Student: The target is a restriction endonuclease from Actinomycetes: MAETTSPSRTVHDIVAHIREISTSNHQRGTLFENLMVAYLSTDPTYANRFDKVWRWADWPDAPDRRDDGIDLVARTVEGGYCAIQCKFYEPQHTLRREDIDSFFTASGRAPFTERMIISTTDKWGFNAEKALDQQVKVVCLGLADIADSPIE

The starting minibinder is: MKVTVENPIEAIVRGTPIMAFRRGVLFRLDGVLYFYDKEADELWELPPSAAREAERLAEEDPEAFLRFVEEQ

Here is the predicted structure of the unmutated complex.
């Protein structure tokens, strides 16, 4: 697959549109989560890695309680589960430790075998980077990673 | 029944994705159930009478799901 196929056209446009149409941080978060469901199921890398993706509320085995910092769940082709947190921030926002601590607690136990943080900012505060470095098997995607997707 | 939208991904984003799986995405938009078939790049609107069976098959038997959708 050619690295130059319009990797950012649709995703960048949709992210900008989310900023334009949303009226609250909650709504922006929900729209971004929906975009990530579509991204993870259509991007060639992740569509071959995950065979199902749900929002937390729609996951059949979800606890009957409030979420604990996990936004999406993906079933891996190996039969495990990936816990996913989605953070929709302004590009200049610096991600802080407090933004990710609950996710590490919630996702650091059964049934999760993998963890992923997806963020629209590439800026990480010192304490957030330290917290991430202490965690095992966390994949981090930024806006540049998502924008390079060949999804049209 | 097949339908046309400008951008199926935007429809999913504005809607409520229920489940994404290898063939596509089952989602609701404005109270209507849709299936986006990513291999065919087609969007299907499902009637209300089909909703419960469609959701069950998408979870339990994706190949049967595809046949079910095509019969609607």
């Amino acid at each position: 697959m050619a690295e130059t196929t319009s990797p950012s056209r649709t995703v960048h446009d949709i992210v900008a549109h989310i900023r334009e149409i949303s009226t609250s941080n909650h709504q922006r978060g929900t729209l971004f989560e929906n975009l990530m469901v579509a991204y993870l199921s259509t991007d060639p890398t992740y569509a071959n890695r995950f065979d199902k993706v749900w929002r937390w509320a729609d996951w059949p085995d979800a606890p009957d309680r409030r979420d604990d910092g996990i936004d999406l769940v993906a079933r891996t082709v190996e039969g495990g589960y990936c816990a996913i947190q989605c953070k929709f921030y302004e590009p200049q926002h610096t991600l802080r430790r407090e933004d990710i601590d609950s996710f590490f607690t919630a996702s650091g136990r059964a049934p999760f075998t993998e963890r992923m943080i997806i963020s629209t900012t590439d800026k990480w505060g010192f304490n957030a980077e330290k917290a991430l470095d202490q965690q095992v098997k966390v994949v981090c995607l930024g806006l540049a990673d998502i924008a390079d997707s060949p999804i049209e | 029944m097949k339908v046309t939208v400008e951008n199926p991904i935007e429809a999913i984003v504005r809607g409520t994705p229920i489940m994404a799986f290898r063939r596509g995405v089952l989602f609701r938009l404005d109270g209507v159930l849709y299936f986006y078939d990513k291999e065919a790049d087609e969007l299907w609107e499902l009637p209300p009478s089909a909703a419960r069976e469609a959701e069950r098959l998408a979870e339990e038997d994706p190949e049967a799901f595809l046949r079910f959708v095509e019969e609607q």

Every structure and binding outcome here is a computed prediction, not a measurement.

Does V13Q/M19V compromise recognition of the target?

Tutor: Yes, predicted recognition is badly compromised. Binder V13, in the first helix, nestles against target I18, L31 and L35, while M19, on the first strand, lies against target K52 and W54. The variant finds no reliable placement. Polar glutamine may suit that greasy patch poorly, and valine may lack methionine's reach.

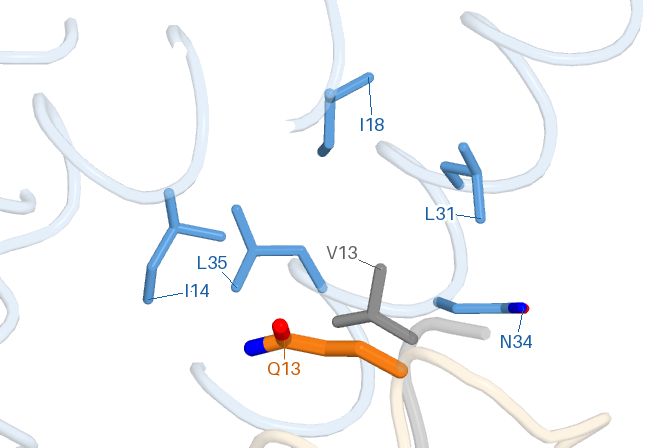
V13Q near target I18, L31 and L35, with the old side chain gray, the new one orange and target residues blue. Dashes in these pictures mark polar contacts in a single prediction; a bond that most other predictions lack is treated as absent in the text.

Student: Would F21L/R22N/F65A be a step backward?

Tutor: Yes, predicted binding worsens sharply. In a binder loop, F21 grazes target D51 and K52, and R22 rests on D51. Afterward, the docking is uncertain. F65, in the third helix, has no lasting target contact, so shrinking it might disturb the binder's own fold.

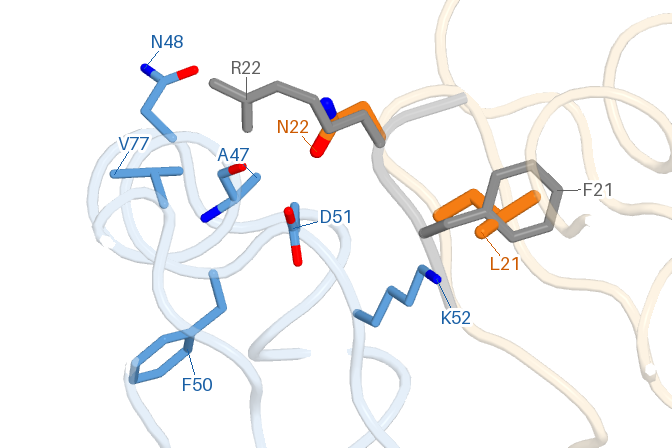
R22N and F21L near target D51 and K52.

Student: Could V13D/K38R weaken the interaction?

Tutor: Yes, it likely weakens it greatly, leaving no dependable arrangement. Binder loop residue K38 contacts target T42 and hydrogen-bonds to the backbone of S41. Arginine keeps its charge, whereas aspartate brings a charge to V13's hydrophobic patch, making it the likelier culprit.

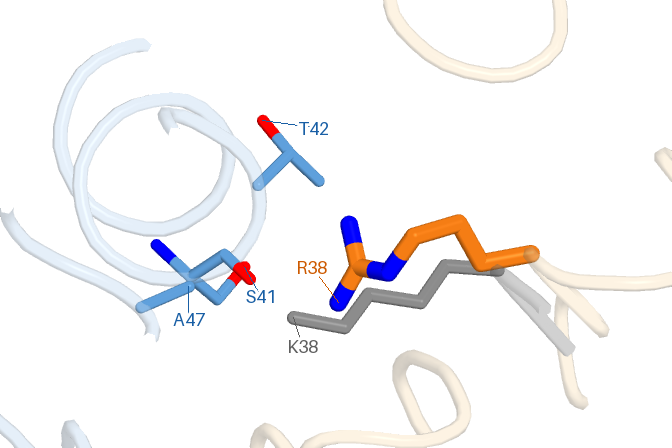
K38R, overlaid on the earlier pose, near target S41 and T42.

Student: Would I18Y/F21L outcompete the best design so far?

Tutor: No, it is predicted to lose. On the binder's first strand, Y18 leans on target D58, which isoleucine only brushed, and L21 meets target K52. But binder P17 loses its hold on target R55, and M19 leaves K52. The bulky tyrosine may displace the strand.

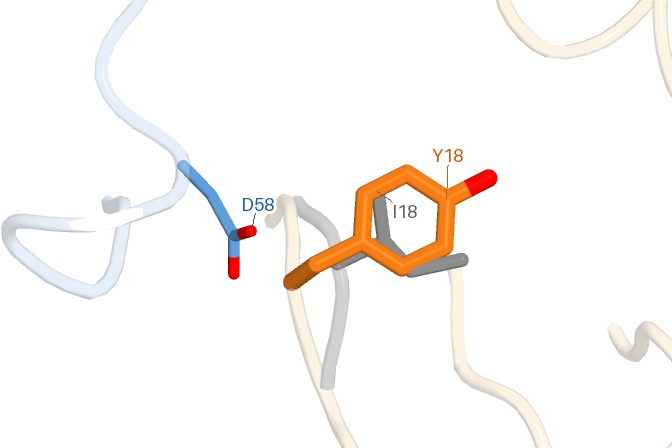
I18Y beside target D58.

Student: Is T16N/P62E favourable or unfavourable for binding?

Tutor: Favourable in the prediction, so both replacements are kept. On the first strand, T16 hardly reaches target R55, whereas asparagine's amide hydrogen-bonds to it. Position 62, in the third helix, makes no consistent target contact either way. The new bond may help, but neither replacement is tested alone.

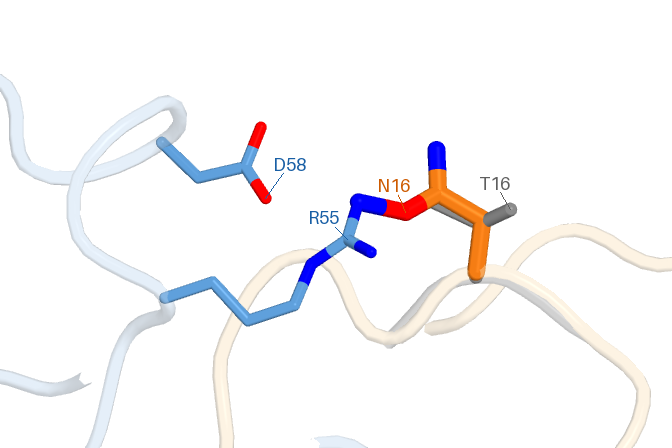
T16N near target R55 and D58.

Student: In which direction does R14Q/E59L push binding?

Tutor: Upward, by prediction, and this becomes the best design so far. Position 14, in the first helix, skims the target before and after. In the second helix, L59 trades glutamate's backbone hydrogen bond to target K52 for contact with target P60, a suitable nonpolar partner. Binder E10 also gains a hydrogen bond to target H17.

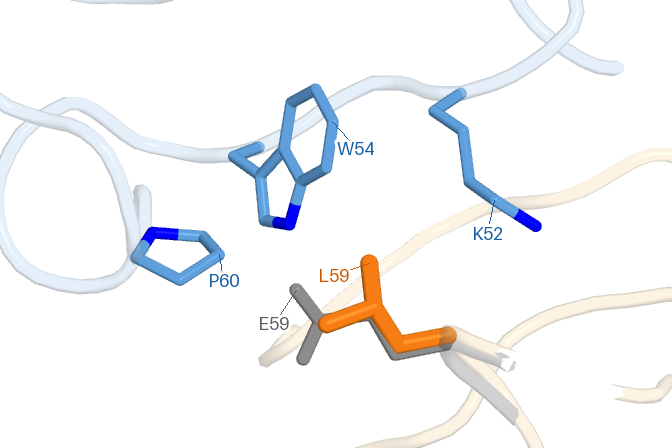
E59L near target K52, W54 and P60.

Student: Does G15Q/L59F compromise recognition?

Tutor: Yes, severely in the model. Binder loop residue G15 hydrogen-bonds through its backbone to target N34, and glutamine loses that bond. F59 touches target W54 as well as P60, but binder N16 and P17 lose contacts with target R55, and binder E62 loses a salt bridge it had formed with target K52. The loop may need glycine's flexibility.

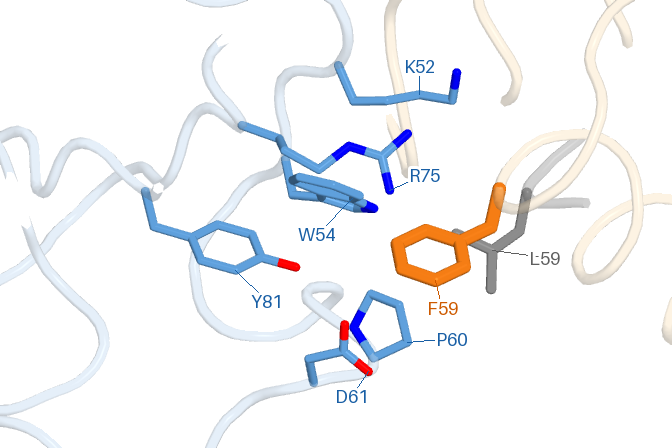
L59F near target W54 and P60.

Student: Would R22V/L59V be a step backward?

Tutor: Yes, predicted binding worsens. Binder V22 sits against target D51, which arginine was only grazing, but cannot complement its charge. V59, perhaps too short, leaves target P60 and just brushes K52. The E62 salt bridge goes too.

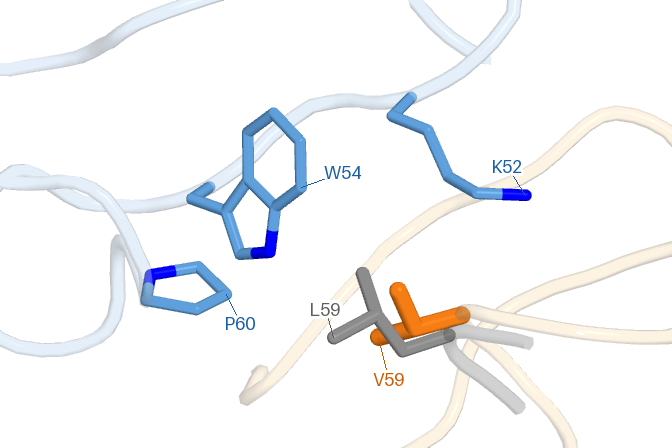
L59V near target K52, W54 and P60.

Student: Could I9Q/M19Y weaken the interaction?

Tutor: Yes, it likely weakens it a great deal, and no convincing complex forms. Binder I9, in the first helix, lies against target A38 and E152, and glutamine makes that nonpolar side chain polar. Tyrosine may also fit less readily than flexible M19 along target K52 and W54.

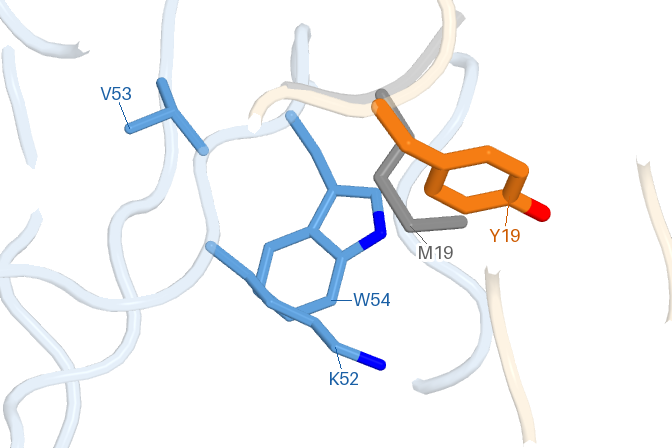
M19Y near target K52, V53 and W54.

Student: Would I9V/Q14K outcompete the best design so far?

Tutor: Plausibly not; they look evenly matched, so neither replacement is kept. Binder V9 retains target E152 but loses A38, while K14, like glutamine, only skims target H17, I21 and L31. A slightly smaller branched hydrophobe seems tolerable at position 9.

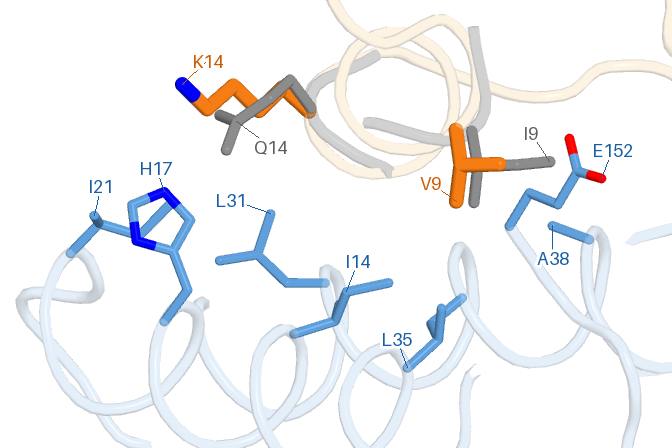
I9V and Q14K near target H17, I21, L31, A38 and E152.

Student: Is E10K/I12V favourable or unfavourable?

Tutor: Neither; it looks neutral in the prediction and is not adopted. In the first helix, K10 gives up glutamate's hydrogen bond to target H17, and V12, like isoleucine, hardly touches target N34. That bond appears dispensable, though binder V13's added contact with N34 may compensate.

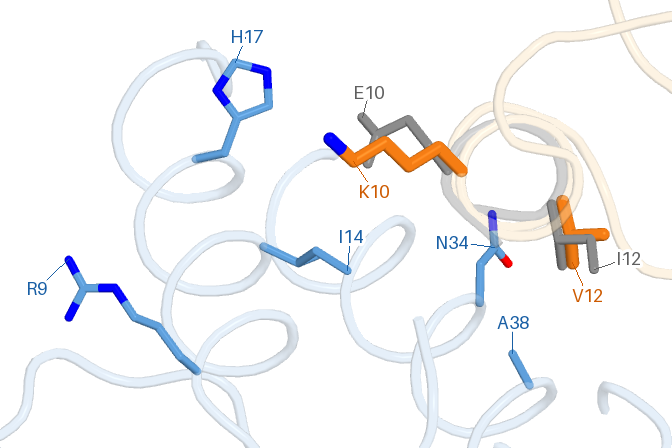
E10K and I12V near target H17, N34 and A38.

Student: In which direction does F21W/V25R push binding?

Tutor: Steeply downward, with no settled binding mode predicted. Binder F21 rests on target K52, and V25, on the second strand, grazes target S41. Both replacements add bulk, and arginine adds charge, so crowding is a possible cause.

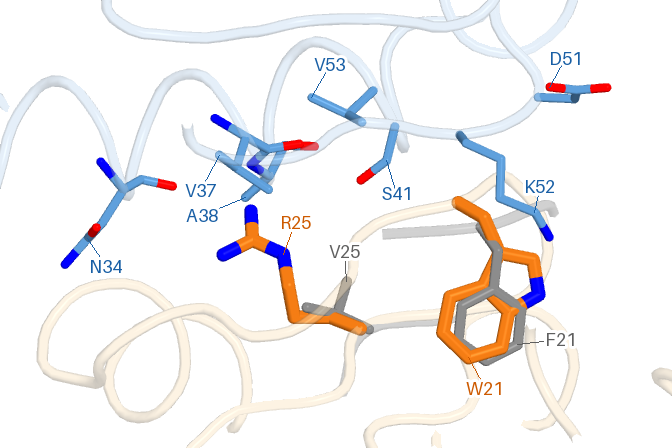
V25R and F21W, overlaid on the earlier pose, near target S41, D51 and K52.

Student: Does I9A/P17F compromise recognition?

Tutor: Yes, predicted recognition suffers heavily, and the placement becomes unreliable. Binder P17 tucks against target N34, V37 and R55, with a backbone hydrogen bond to R55. Phenylalanine may overfill that spot, while alanine removes most of I9's nonpolar surface.

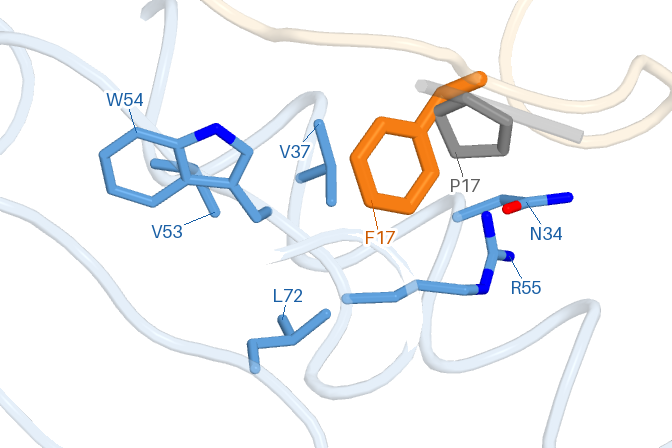
P17F near target N34, V37 and R55.

Student: Would F21L/L29A/V32R be a step backward?

Tutor: No, a predicted step forward, and all three are kept. Binder L21 touches target K52 as phenylalanine did. Positions 29 and 32, on the second and third strands, make no lasting target contact before or after. Binder Q14, A20 and R22 settle against target I21, V53 and D51 respectively, while the E62 salt bridge disappears. These contacts don't reveal which replacement helps, and F21L also appeared in two losing variants.

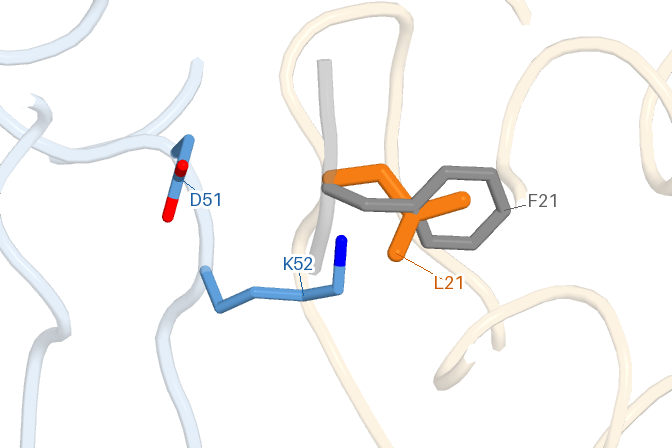
F21L near target D51 and K52.

Student: Could I9L/L59N weaken the interaction?

Tutor: Yes, it likely weakens it. Binder I9 now touches target A38, I151 and E152; leucine keeps E152 but shifts toward I14 and L35. N59 regains a backbone hydrogen bond to target K52 and loses P60. Every variant replacing L59 has fared worse, although always with another replacement alongside.

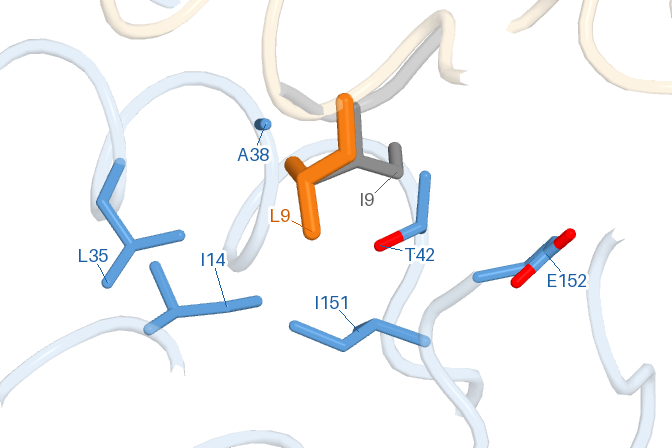
I9L near target I14, L35, A38, I151 and E152.

Student: Would I9T/Q14R/A20F outcompete the best design so far?

Tutor: No, it is predicted to lose by far, without a trustworthy docking. Binder A20 pairs backbone to backbone with target V53 and sits against it, so phenylalanine might pry the strands apart. Threonine makes position 9 more polar. R14, replacing a glutamine that touches target I21, was compatible with docking earlier and is less suspect.

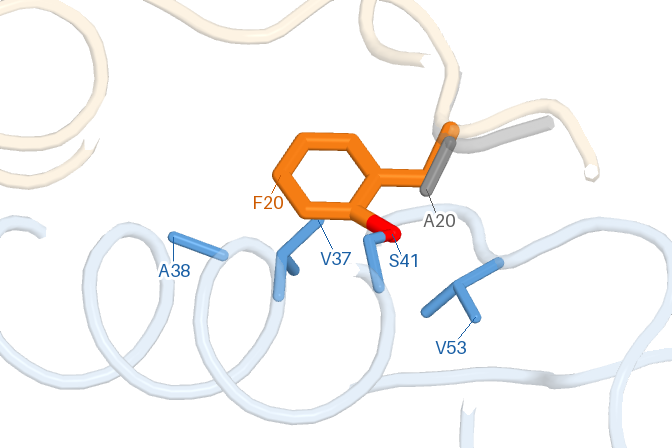
A20F near target V37, A38, S41 and V53.

Student: Which design is best overall?

Tutor: The one carrying R14Q/T16N/F21L/L29A/V32R/E59L/P62E, with a confidently modelled interface and far better predicted binding than the start: MKVTVENPIEAIVQGNPIMALRRGVLFRADGRLYFYDKEADELWELPPSAAREAERLALEDEEAFLRFVEEQ

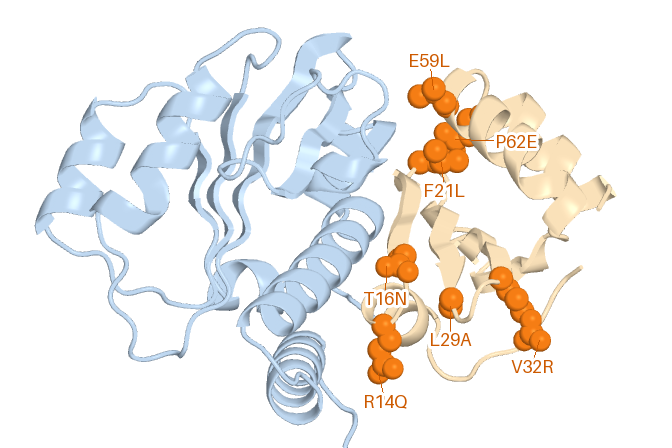
The final complex, with the target pale blue, the binder pale orange and side chains that differ from the start as orange spheres.

Student: What does this target want from a binder?

Tutor: Replacements always came in groups, so individual preferences are inferences. The predictions favor branched hydrophobes in the binder's first helix: V13 against target I18, L31 and L35, and isoleucine or valine at 9, near target A38 and E152. They favor keeping G15 and compact P17 for backbone bonds to target N34 and R55, flexible M19 along target K52 and W54, and small A20 paired with target V53. Leucine at 59 seems to suit target P60. N16 belongs to an improved variant, though its bond to R55 is not evident in the final complex.

Binder positions 10, 12 and 14 look more forgiving. The predictions argue against polar side chains at 9 and 13, replacing G15, and large aromatics along 17 to 20, even when a bigger side chain adds a contact.